Researcher: The target is a bacterial DUF1599 domain-containing protein.

Target sequence: MNKVEIHKEICNTLHDTYKAKNADYGDSFSKVRQEYPKAILIRLMDKLERLKRLYEIDYEPQVDESINDTLLDLANYAILELIEREAE

Starting minibinder sequence: MSEEMKKLIASLRKRPSSEAMYNFLAEQIAKGGGGEISDEFVDTMIEVLEAKLAKTEEAEKRLAKLYDKMEDIIDAL

Modeller: None of these binders has been made or tested; structures and binding effects alike are predictions.

Researcher: What does Gly35Asp do in the binder's loop between helices 2 and 3?

Modeller: Predicted binding is essentially unchanged. The glycine backbone hydrogen-bonds to target Glu35, whereas aspartate only grazes that residue, which suggests the bond contributes little. The starting design remains the template, the best design so far, on which the next variant is built.

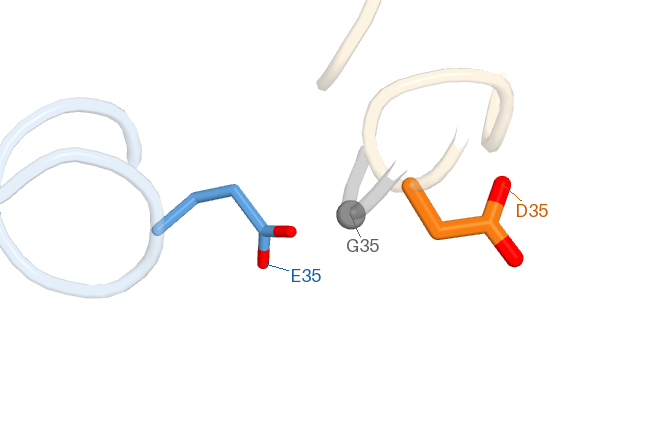
Gly35Asp beside target Glu35, with the old residue in gray, the new one in orange and the target's residues in blue. In every panel, a dashed line is a polar contact in that particular model; the text counts only contacts that most of the models share.

Researcher: What about Asn23Ser + Leu25Glu in helix 2, together with Leu49Ile in helix 3?

Modeller: That variant ranks worse and is set aside. In the template, binder Asn23 brushes target Arg43, Leu25 rests on target Tyr36, and Leu49 lies against target Ile42 and Met45. The variant cannot be placed reliably, so its contacts are unknown. Putting a charge where leucine covers an aromatic ring may be costly, but no mutation is isolated here.

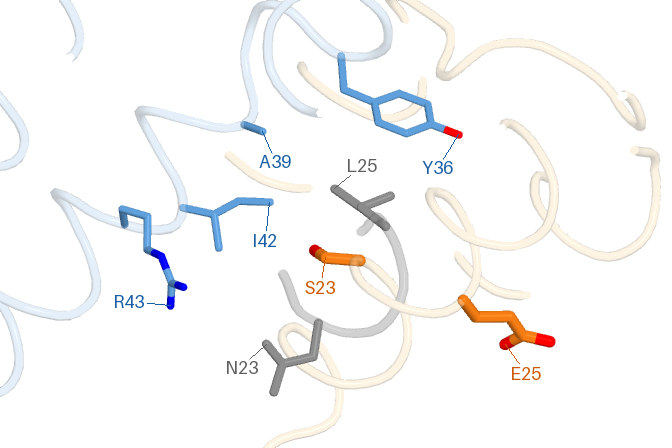
Leu25Glu and Asn23Ser laid onto the template's pose, near target Tyr36, Ala39, Ile42 and Arg43.

Researcher: How does an aromatic residue in the loop, Gly35Phe, fare?

Modeller: It scores about level with the template, which stays. The backbone hydrogen bond to target Glu35 goes, and phenylalanine only skims target Glu35 and Tyr36. The ring probably buries too little surface to matter.

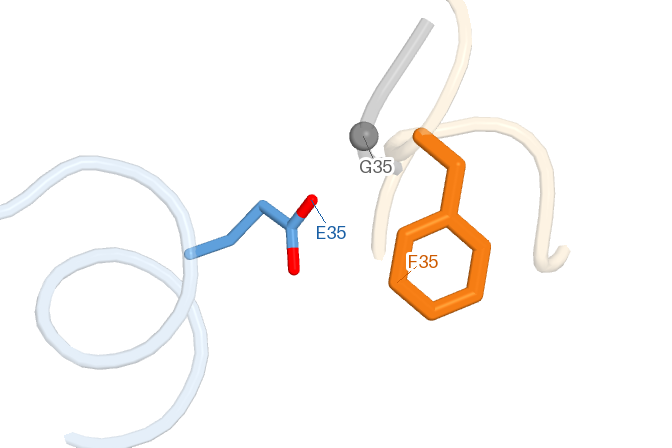
Gly35Phe next to target Glu35.

Researcher: And Leu49Ala, in helix 3?

Modeller: It is strongly favored by the calculation and becomes the template. Leucine contacts target Ile42 and Met45, while alanine keeps only Met45. However, binder Met21 and Ile46 now settle against target Ile42, although binder Ser18 loses its hydrogen bond to target Asp46. My inference is that leucine acts as a wedge, and a small side chain lets both helices sit better on this hydrophobic patch.

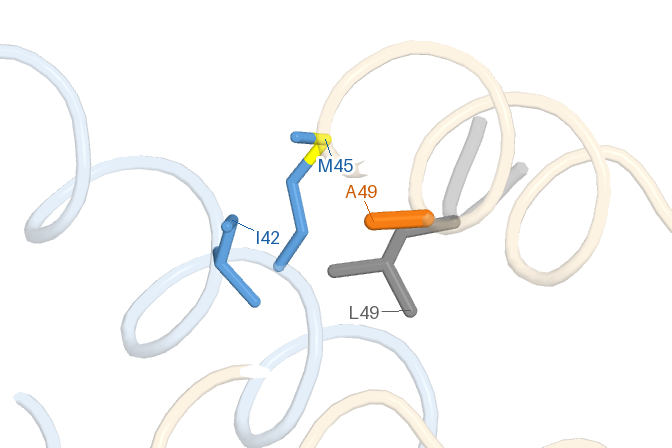
Leu49Ala with target Ile42 and Met45.

Researcher: What happens with Leu53Pro, a turn further along?

Modeller: Predicted binding is sharply reduced, so leucine stays. It nestles among target Met45, Leu48, Glu49 and Lys52, and its backbone hydrogen-bonds to that lysine. Proline retains only the Glu49 contact. Binder Met21 also leaves target Ile42, and binder Glu50 leaves target Met45. Proline lacks the amide hydrogen a helix uses, so distortion may compound the lost packing.

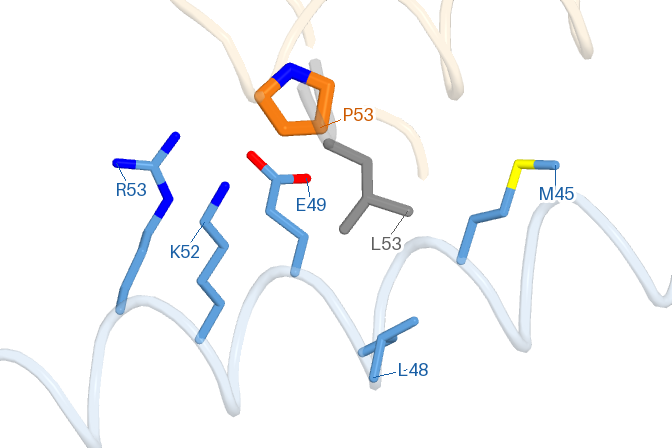
Leu53Pro among target Met45, Leu48, Glu49, Lys52 and Arg53.

Researcher: How does Ile29Phe + Ile46Met + Ala54Tyr, spanning helices 2 and 3, compare?

Modeller: It scores far below the template and is dropped. Binder Phe29 keeps isoleucine's contacts with target Lys31 and Glu35 but loses Tyr36. Binder Met46 adds target Leu41 and Met45 to the existing Lys38 and Ile42, while position 54 stays at the fringe of target Lys52. Elsewhere, binder Lys52 loses its packing and salt bridge with target Glu49, and binder Glu19 moves away from the like-charged target Asp46. The combined bulk may shift the helices, though I cannot single out one mutation.

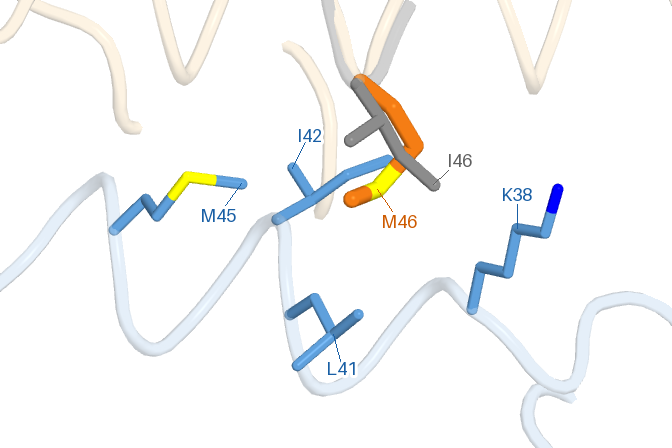
Ile46Met with target Lys38, Leu41, Ile42 and Met45.

Researcher: What does Leu53Gln give?

Modeller: The variant is predicted to bind much more weakly, and leucine is kept. Glutamine makes only glancing contact with target Met45, Glu49 and Lys52, and both the Leu48 contact and the backbone hydrogen bond disappear. Because glutamine suits helices, this result and the proline one together point to a need for hydrophobic packing here.

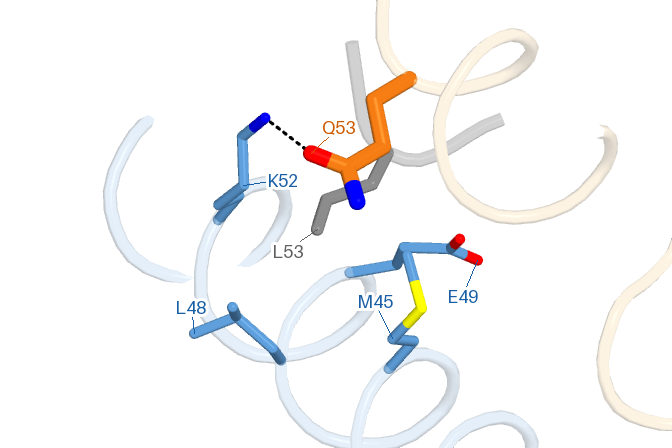
Leu53Gln facing target Met45, Leu48, Glu49 and Lys52.

Researcher: And next door, Ala54Val?

Modeller: The ranking hardly moves, and the template stands. Either side chain only brushes target Lys52, so valine's extra methyl groups seem to find little to cover.

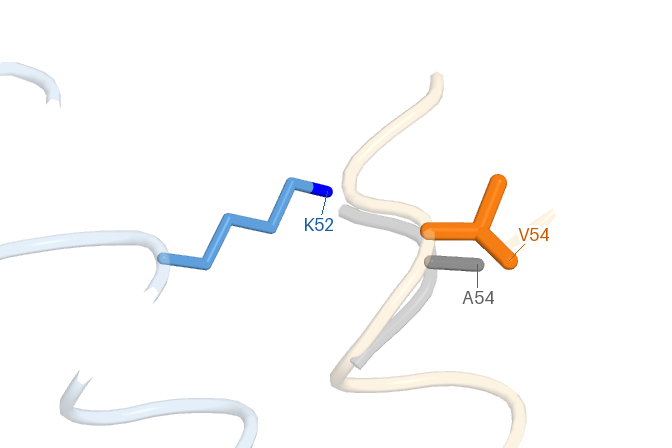
Ala54Val near target Lys52.

Researcher: What comes of Val42Tyr + Met45Phe + Lys52Tyr, all in helix 3?

Modeller: The calculation strongly disfavors it, so none of them carries forward. In the template, binder Val42 meets target Tyr36, binder Met45 meets target Ile42, and binder Lys52 lies along target Glu49 in a salt bridge. No dependable arrangement emerges for the variant. The aromatic rings may crowd this face, but there are no contacts to confirm it.

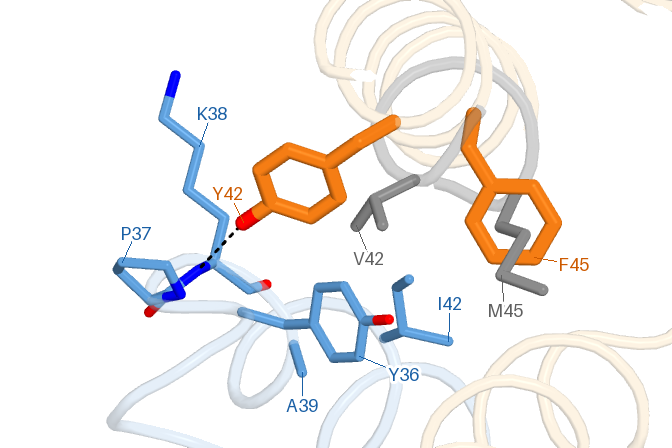
Val42Tyr and Met45Phe with target Tyr36, Pro37, Lys38, Ala39 and Ile42.

Researcher: Back in the loop, what about Gly35Gln?

Modeller: Predicted binding is about the same, and glycine stays. In this template it only skims target Glu35 and Tyr36, and glutamine makes no lasting contact. As with aspartate and phenylalanine, the position looks peripheral.

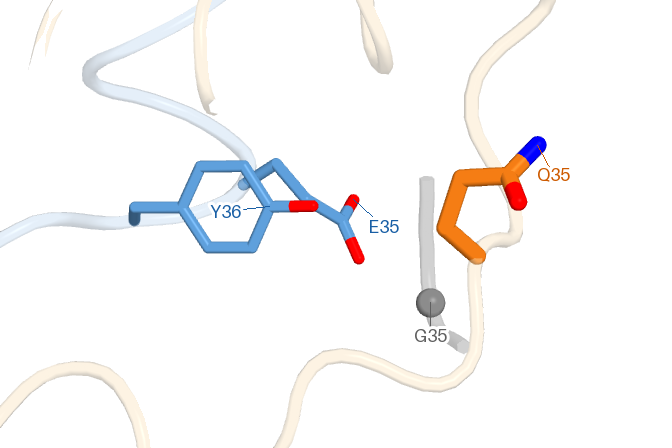
Gly35Gln with target Glu35 and Tyr36.

Researcher: How does Lys52Ile in helix 3 rank?

Modeller: It ranks better and becomes the template. Isoleucine gives up the salt bridge to target Glu49 but still lies against that residue, and binder Lys55 takes over the charge pairing. Glutamate has a nonpolar stem as well as a charged tip, so dividing the work between two side chains may suit it.

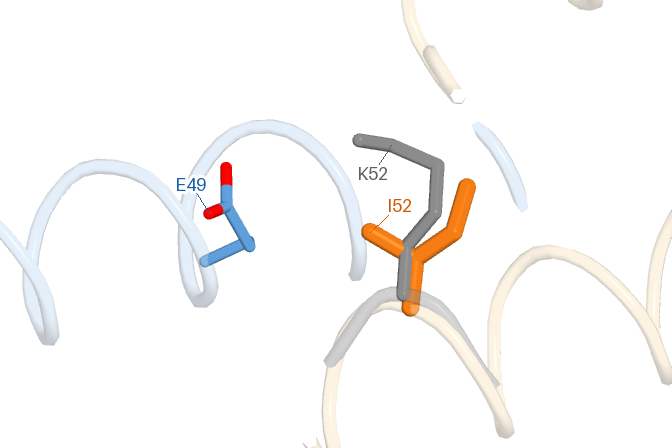
Lys52Ile against target Glu49.

Researcher: What about Glu19Asn + Ala49Leu + Glu50Trp, across helices 2 and 3?

Modeller: Predicted binding is greatly reduced, and the template is retained. There, binder Glu19 sits near the like-charged target Asp46, and binder Ala49 and Glu50 both touch target Met45. The variant's placement is too uncertain to read. Restoring leucine reverses an earlier large gain, making it a plausible cause, but the other mutations may contribute.

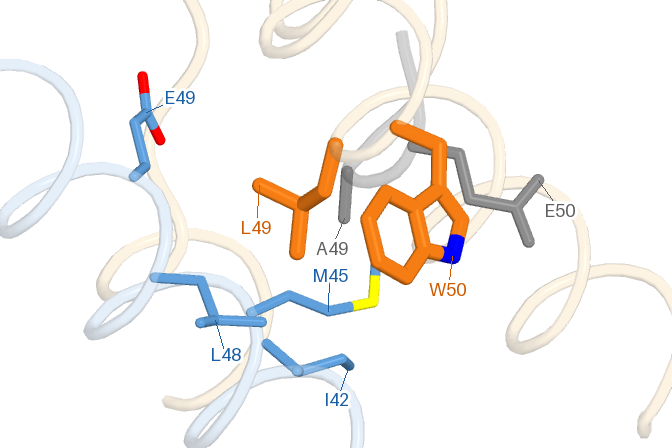
Ala49Leu and Glu50Trp with target Ile42, Met45, Leu48 and Glu49.

Researcher: And Glu19Asp alone?

Modeller: It ranks about the same, so glutamate remains. The shorter aspartate forms a salt bridge with target Arg43, and binder Asn23 gains a hydrogen bond to the same arginine, yet the negative charge is still close to target Asp46. The new polar contacts may only repay the cost of displacing water.

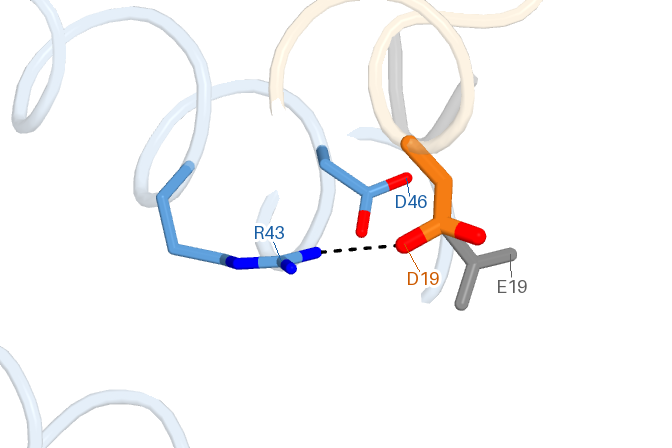
Glu19Asp near target Arg43 and Asp46.

Researcher: What is predicted for Ser18Arg + Met21Leu + Gly35Lys, in helix 2 and the loop?

Modeller: Much weaker predicted binding, so the template holds. Binder Ser18 normally sits against target Asp46, Met21 against target Ile42, and Gly35 at the edge of target Glu35 and Tyr36. The variant has no trustworthy binding geometry. Since position 35 tolerates other residues, I suspect the helix mutations: arginine may not fit, or leucine may lack methionine's reach. Neither is examined alone.

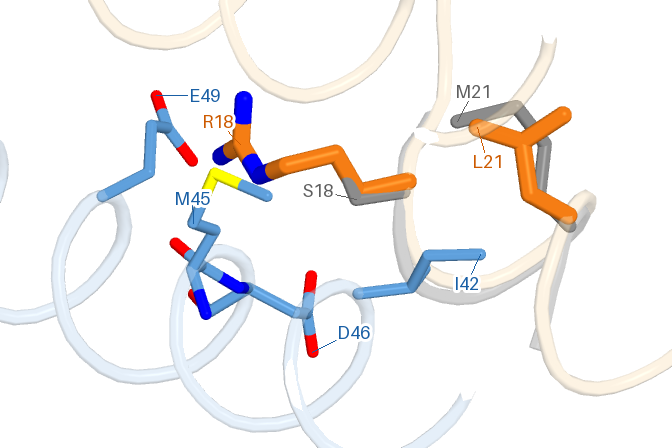
Ser18Arg and Met21Leu with target Ile42, Met45, Asp46 and Glu49.

Researcher: What does Val42Ala do in helix 3?

Modeller: It scores below the template, so valine is kept. Valine leans on target Tyr36, which alanine hardly reaches, and binder Met45 also loses contact with target Ile42. Trimming here appears to remove support, in contrast to position 49.

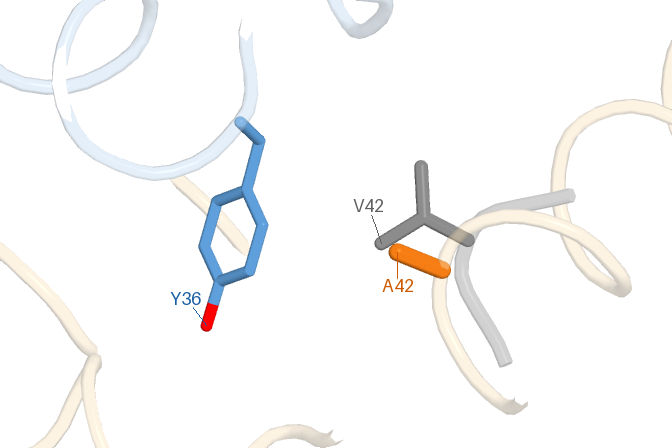
Val42Ala beside target Tyr36.

Researcher: And Tyr22Trp + Ile29Ala + Lys55Gly, in helix 2 and the loop after helix 3?

Modeller: Predicted binding is improved, and this becomes the template. Tryptophan keeps tyrosine's contacts with target Val32, Ala39 and Arg43 and also reaches target Phe29. Binder Ala29 preserves isoleucine's contacts with target Lys31, Val32, Glu35 and Tyr36. Gly55 gives up the salt bridge to target Glu49, which now hydrogen-bonds to binder Ser18. Binder Gln28 gains contact with target Tyr36 as binder Val42 loses it, and binder Leu53 stops packing against target Lys52. The larger ring may fill its hydrophobic site better, but the credit belongs to the combination.

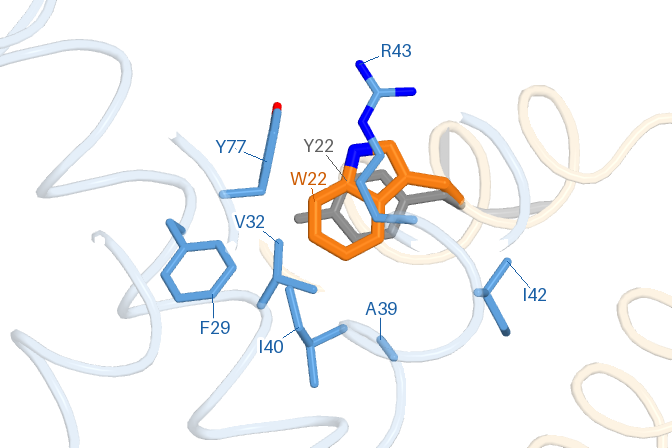
Tyr22Trp among target Phe29, Val32, Ala39, Ile40, Ile42, Arg43 and Tyr77.

Researcher: Which design ranks best overall?

Modeller: The one carrying Tyr22Trp + Ile29Ala + Leu49Ala + Lys52Ile + Lys55Gly. It scores far above the start, and its interface is predicted with confidence.

Final sequence: MSEEMKKLIASLRKRPSSEAMWNFLAEQAAKGGGGEISDEFVDTMIEVAEAILAGTEEAEKRLAKLYDKMEDIIDAL

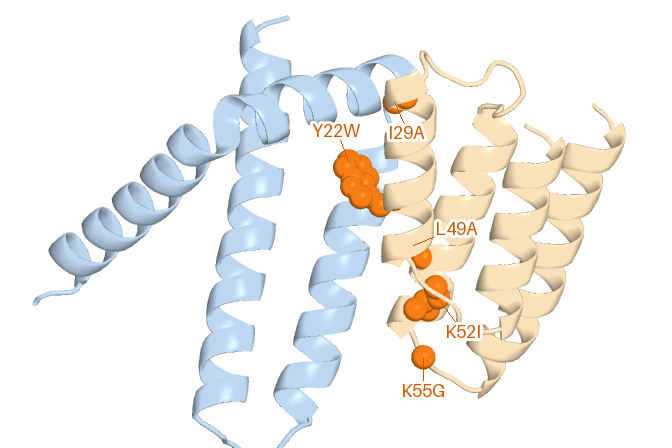
The final complex, with the target in pale blue, the binder in pale orange and side chains that differ from the start as orange spheres.

Researcher: What does this target want from a binder?

Modeller: The predictions favor two helices presenting a closely fitted, mostly hydrophobic face. On binder helix 2, the best design has a large aromatic at 22 for the site formed by target Phe29, Val32, Ala39 and Arg43, with Leu25, Gln28 and Ala29 around target Tyr36. Binder Met21, Met45 and Ile46 cover target Ile42. Polar contacts complete the face, with binder Asp43 pairing with target Lys38 and binder Ser18 with target Glu49.

The clearest evidence comes from single mutations in helix 3. These favor a small alanine at 49 against target Met45, isoleucine at 52 along target Glu49, and leucine at 53 against target Met45 and Leu48. Valine is preferred to alanine at binder position 42, although its contact with target Tyr36 is absent from the final design.

The predictions disfavor proline or glutamine at binder position 53, leucine at 49, and the combinations that add several bulky residues to helix 3. They offer little reward for varying binder position 35, for valine at 54, or for a new salt bridge from 19.